# Shaping a minibinder against a Janibacter DUF2249 protein

The binder covers a largely nonpolar surface of the DUF2249 domain-containing protein from Janibacter, made up of one face of a helix, the loop before it and neighbouring strands. All structures here are predictions, and every binding outcome is inferred from them without any measurement.

Target sequence: MTETNLQMAEDIPALDVRPIPRAIRHATVIGALSAIRPGRSLDLVAPHDPQPLLRQVEGLEPGVWSVEYLVEGPEAWTLRLTRAA

Starting binder, 63 residues: PSPERIRSHLAARRWIRRTLRRGGHVNARFLARILPFFDRFVAEYATPEQEAESAEEEEAEEQ

The two are predicted to dock like this:
């Protein structure tokens, strides 16, 4: 549990894209992000730094998502995407 | 949305539905929560022909 503001267990869902077929990863993530309410976050686990995905998300919803890298590889990347609006 | 984006969302929707039917997937609970968002996207943007084609592909994938 975090030490700040006492977070409840289930605050941040995680989506591991590695078992998702490559052809549908971007669509699956984008659909998942539409389910996240403002002020909430999604943790994304990927096999590579997902810069192309992040560019697509920014293009679709400019200024909506902030990104924090929790794990920066090289084997797996974990990113926390927080919805500002 | 582009025709490619519509097709990829249809493909993602098929994969999610198949995965939930089979069970046991590490993402299963999360996939179940996001499926309605794919249903709405498809209903809003896909043509009846695209939906029919996707349904035929889903039936073929079950066998």
């Amino acid at each position: 549990m975090t030490e700040t503001n006492l977070q409840m267990a289930e605050d941040i869902p995680a989506l591991d894209v590695r078992p998702i077929p490559r052809a549908i990863r971007h669509a699956t993530v984008i659909g998942a992000l539409s389910a996240i309410r403002p002020g909430r976050s999604l943790d994304l686990v990927a096999p590579h730094d997902p810069q192309p995905l992040l560019r697509q998300v920014e293009g679709l919803e400019p200024g909506v998502w902030s990104v924090e890298y929790l794990v920066e590889g090289p084997e797996a990347w974990t990113l926390r995407l927080t919805r500002a609006a | 949305p582009s025709p490619e984006r519509i097709r990829s969302h249809l493909a993602a929707r098929r994969w999610i539905r198949r995965t939930l039917r089979r069970g046991g997937h590490v993402n299963a609970r999360f996939l179940a929560r996001i499926l309605p968002f794919f249903d709405r996207f498809v209903a809003e943007y896909a043509t009846p022909e695209q939906e029919a084609e996707s349904a035929e592909e889903e039936e073929a994938e079950e066998q």

Each candidate is made from, and compared with, the parent sequence, meaning the best design so far. Residues belong to the binder unless marked as the target's.

## The two contact helices and their connecting loop

Candidate 1: what does S8T+W15L do? In the first helix, S8 grazes target I24 and A27, while W15 rests on target I20, P21 and I24.

Result: The pair is expected to reduce affinity greatly and is dropped. No reliable binding arrangement emerges, perhaps because leucine cannot cover the target's loop as the broad tryptophan ring does.

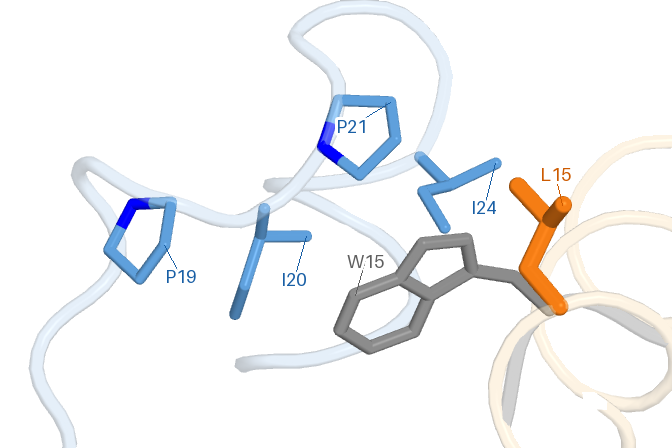
W15L overlaid on the parent's pose near target I20, P21 and I24, with the old side chain gray, the new one orange and target residues blue. In every panel, a dashed line is a polar contact in that particular model; the text counts only contacts that most of the models share.

Candidate 2: how does V26G+F38M fare? V26, in the loop, brushes target P19; F38, in the second helix, lies against target A27, T28 and G31.

Result: The replacements are predicted to be tolerated, with no gain, so the parent sequence stays. G26 has no steady contact, and M38 only skims target A27 and G31. Methionine may retain enough nonpolar bulk to compensate.

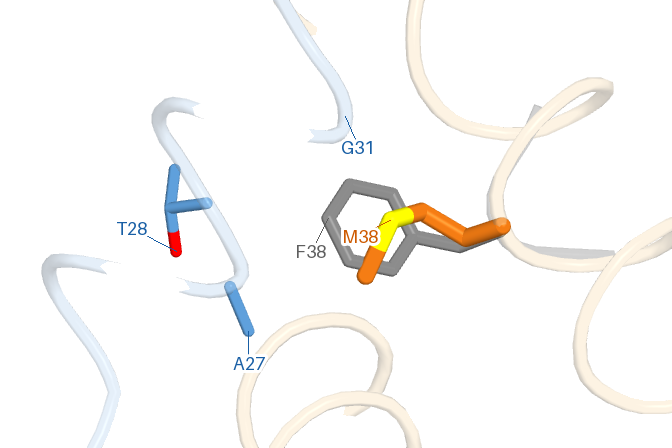
F38M beside target A27, T28 and G31.

Candidate 3: what follows from A12W+F38S? A12, in the first helix, meets target I24, and F38 covers the target helix.

Result: A large loss of affinity is expected, and the binder cannot be placed confidently. Tryptophan may crowd a space suited to alanine, while serine gives up a nonpolar ring.

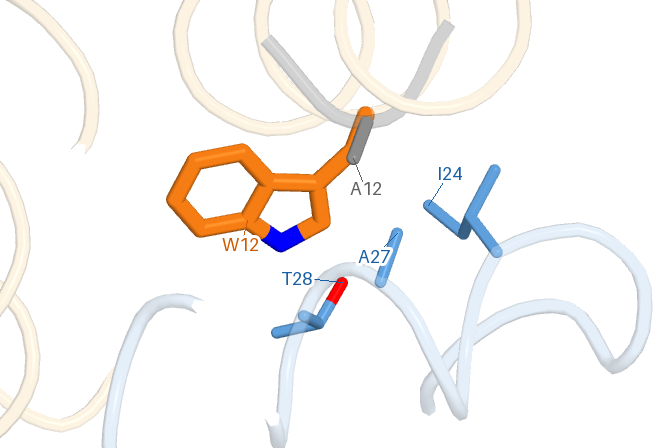
A12W overlaid on the parent's pose near target I24, A27 and T28.

Candidate 4: what about F30Y+L31V in the second helix? F30 nestles among target P13, L15, A32 and L42, and L31 just reaches target T28.

Result: This is predicted to be damaging, and the complex is uncertain. Tyrosine's hydroxyl may be costly to bury among nonpolar groups, and valine is less favorable in helices than leucine.

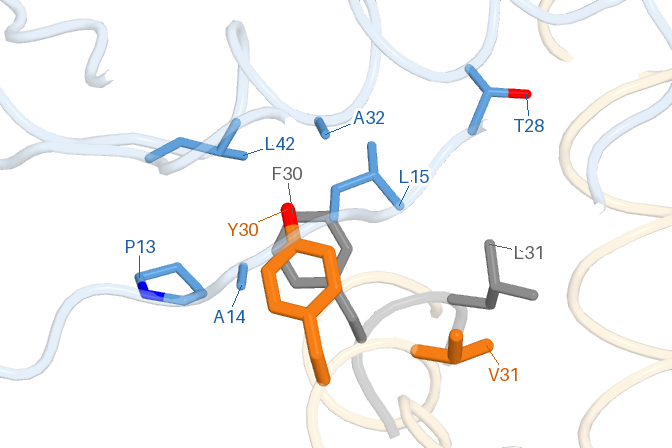
F30Y+L31V among target P13, L15, T28, A32 and L42.

Candidate 5: how does S8Y+N27F compare? S8 has only light contacts, whereas loop residue N27 touches target L15 and hydrogen-bonds to the backbone of target D16.

Result: It is expected to reduce affinity sharply, leaving no dependable pose. A phenylalanine side chain cannot form that hydrogen bond, though tyrosine's bulk could also contribute.

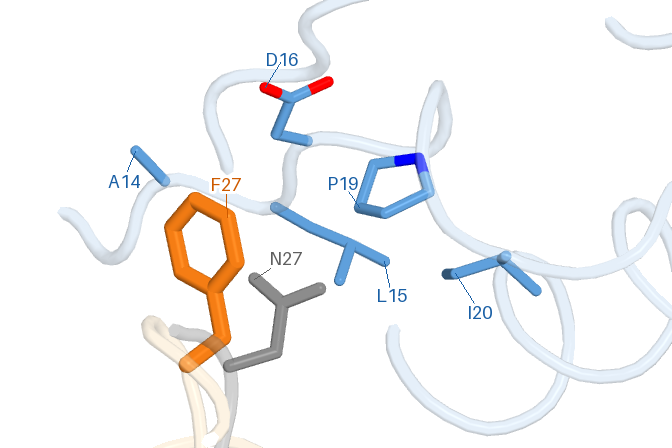
N27F near target L15, D16 and P19.

Candidate 6: what happens with S8F+A12L? The original small residues sit a helical turn apart, both facing target I24.

Result: The combination is predicted to be severely damaging. No convincing complex forms, possibly because larger side chains hold the first helix away from the target.

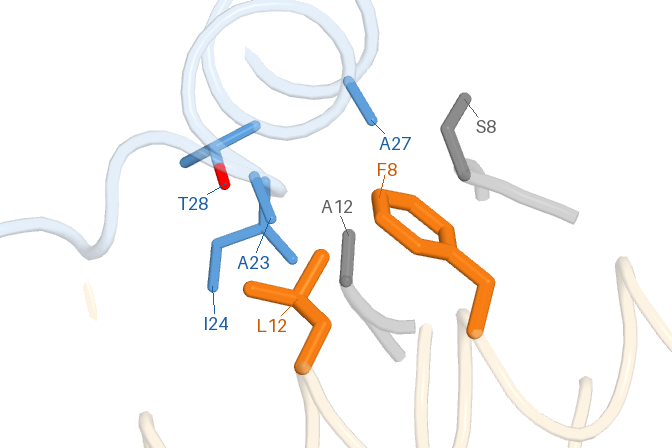
S8F+A12L facing target A23, I24, A27 and T28.

Candidate 7: what does F37Y+F38T bring? In the second helix, F37 leans on target S34 and A35, next to F38 on target A27, T28 and G31.

Result: Reduced affinity is expected, with the binder's placement unresolved. Threonine may be too small and polar for this patch, but its effect cannot be separated from tyrosine's.

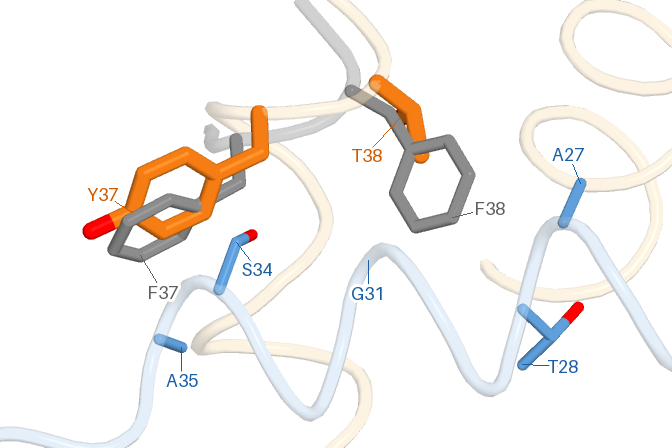
F37Y+F38T along target A27, T28, G31, S34 and A35.

Candidate 8: how does W15V+F30Y perform? W15 covers the target's loop, and F30 fills the patch around target L15.

Result: These replacements are predicted to be highly damaging, so the starting design remains the parent sequence. With no trustworthy pose, lost loop coverage and a buried hydroxyl are only plausible causes.

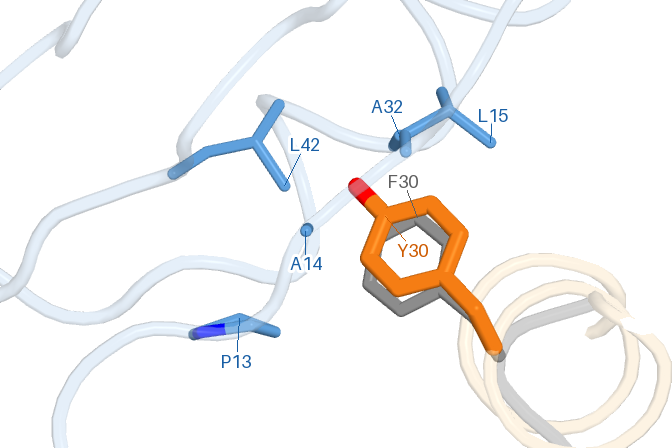
F30Y overlaid on the parent's pose near target P13, L15, A32 and L42.

## The face of the target helix

Candidate 9: what is the effect of H9F+F37V? H9, in the first helix, contacts target A27, while F37 contacts target S34 and A35.

Result: The pair is expected to enhance affinity greatly, and this candidate becomes the parent sequence. F9 spreads over target A27, I30 and G31, and V37 also meets target G31. Glycine leaves a shallow spot on a helix, which the two nonpolar groups may cover together; neither can be credited alone.

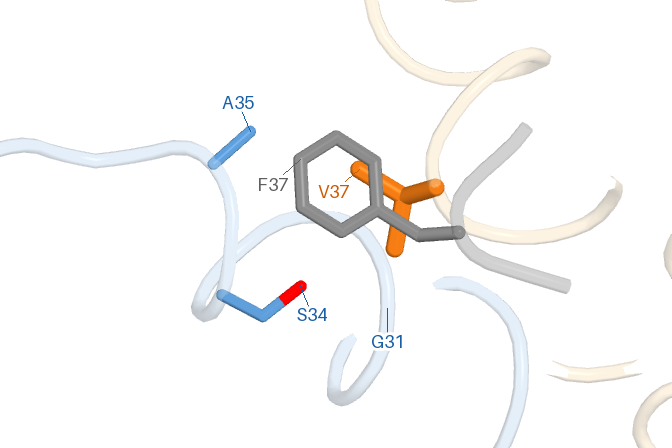
F37V beside target G31, S34 and A35.

## Across the target's loop, strands and helix

Candidate 10: what comes of W15Y+N27H? W15 lies over target I20, P21 and I24; N27 touches target L15 and bonds to the backbone of target D16.

Result: The change is predicted to be very damaging and is discarded. Both new residues keep those contacts, Y15 adds a hydrogen bond to the backbone of target P19, and H27 also presses against target D16. The contacts do not explain the loss.

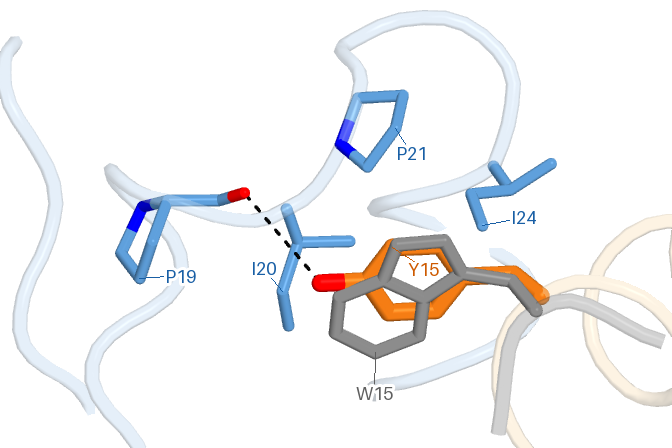
W15Y against target P19, I20, P21 and I24.

Candidate 11: how does F30I+I34W turn out? F30 touches target P13, L15, A32 and L42, and I34, one turn along, shares target A32.

Result: Affinity is expected to fall steeply, and no clear binding mode is found. Tryptophan may be too large here, or isoleucine's branching near the backbone may fit poorly.

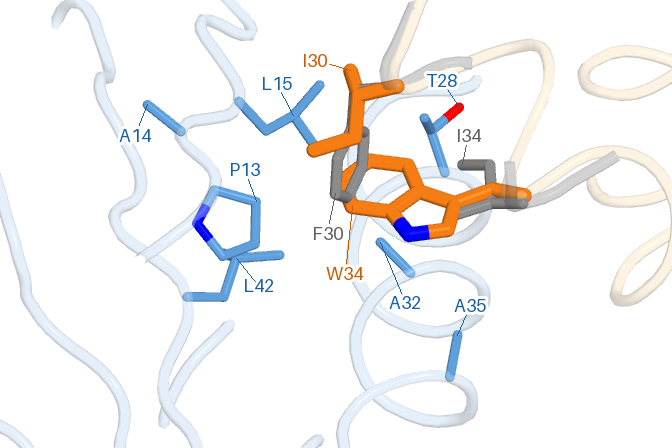
F30I+I34W near target P13, L15, T28, A32, A35 and L42.

Candidate 12: what does F9T+N27K change? F9 spans target A27, I30 and G31, while N27 engages target L15 and D16.

Result: It is expected to reduce affinity. T9 merely grazes target A27, and K27 shifts to target A14 without the backbone hydrogen bond. H25 also loses its contact with target P19, suggesting that both helix and loop loosen.

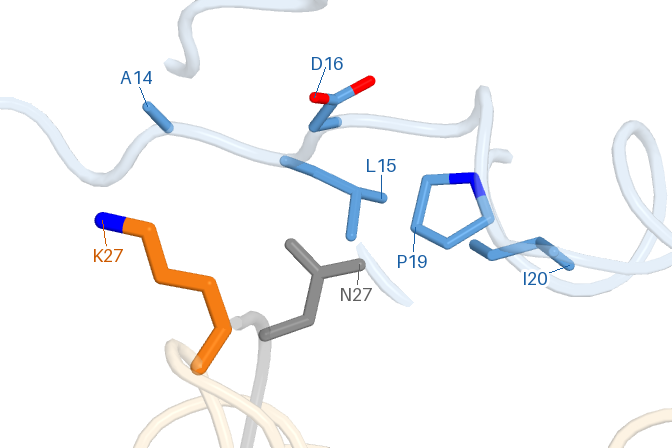
N27K near target A14, L15, D16 and P19.

Candidate 13: what about W15L+I34F? W15 sits on the target's loop, and I34 on target A32.

Result: Predicted to be strongly damaging, this candidate also leaves the parent sequence in place. Its pose is uncertain; too little bulk at position 15, too much at 34, or both could be responsible.

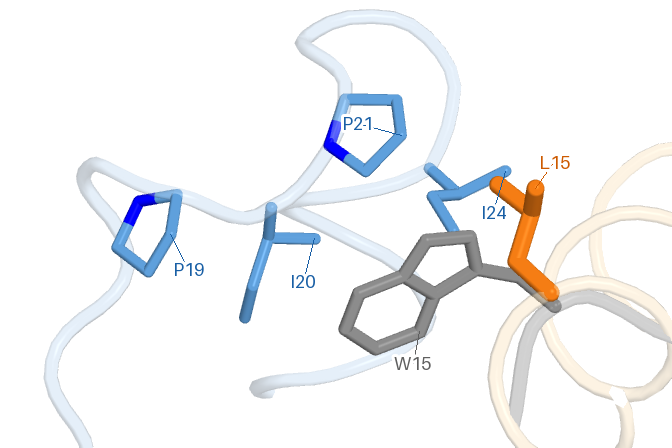
W15L overlaid on the parent's pose beside target I20, P21 and I24.

Candidate 14: how does S8E+F30L fare? S8 lightly touches target I24 and A27, and F30 reaches target P13, L15, A32 and L42.

Result: The replacements are predicted to be highly advantageous, and both enter the parent sequence. E8 keeps the same faint contacts, while L30 retains only target L15, so the contacts offer no clear explanation. Both new residues favor helices and might steady the binder's shape.

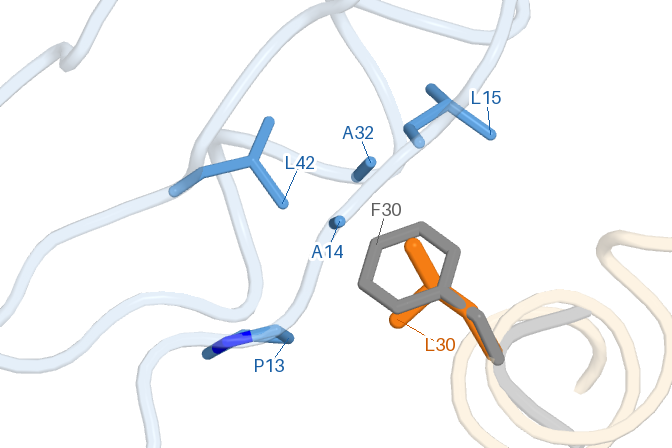
F30L among target P13, L15, A32 and L42.

## The centre and rim of the interface

Candidate 15: what follows from A12M+F38M? A12 abuts target I24, and F38 covers target A27, T28 and G31.

Result: This is expected to reduce affinity greatly and is set aside, with no credible pose. Since F38M appears tolerated in candidate 2, crowding at position 12 is the likelier cause, although the parent sequences differ.

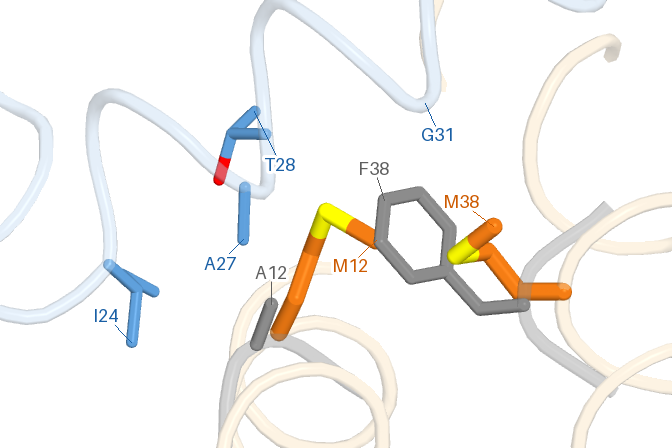
A12M+F38M facing target I24, A27, T28 and G31.

Candidate 16: what does R5L+Q50E do? R5, early in the first helix, rests against target L60; Q50, in the third helix, has no lasting target contact.

Result: The pair is expected to enhance affinity and is kept. L5 brushes target I30 and Q56, and E50 makes no steady contact. E8 now settles against target A23 and I24 and hydrogen-bonds to the backbone of target H26. The first helix may seat better, letting glutamate accept bonds from exposed amides near the start of the target helix.

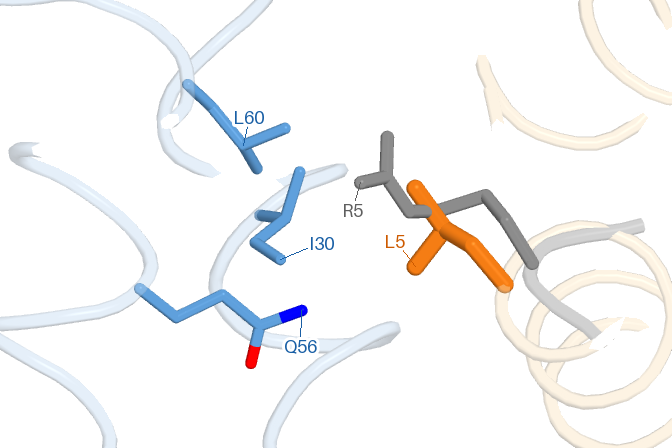
R5L near target I30, Q56 and L60.

## What the target wants from a binder

The best design is candidate 16, carrying R5L+S8E+H9F+F30L+F37V+Q50E. Its interface is confidently modelled, and its predicted affinity is far above that of the starting binder.

Final sequence: PSPELIREFLAARRWIRRTLRRGGHVNARLLARILPVFDRFVAEYATPEEEAESAEEEEAEEQ

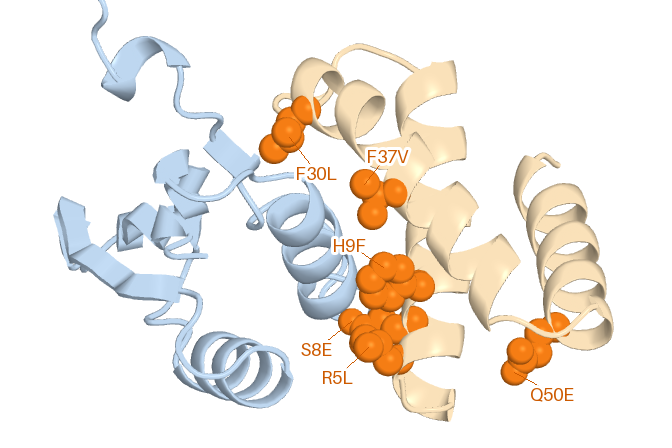
The whole final complex, with the target pale blue, the binder pale orange and side chains that differ from the start as orange spheres.

The predictions favor closely fitted nonpolar groups along the target helix: F9, V37 and F38 around target G31, and I34 on target A32. Methionine can be tolerated at position 38. Over the target's loop they favor a tiny A12 and a broad W15, with H25 against target P19, while leucine at position 30 suits target L15. The favored polar anchors bond to backbone, N27 to target D16 and E8 to target H26 and A27.

The same predictions argue against enlarging positions 12 or 34, shrinking W15, replacing N27, or placing small polar residues at 9 or 38. Aromatic rings at 8 and tyrosine or isoleucine at 30 also appear only in disfavored candidates. Because every candidate changes two positions, each preference is an inference, best supported where it recurs, as it does for A12 and W15.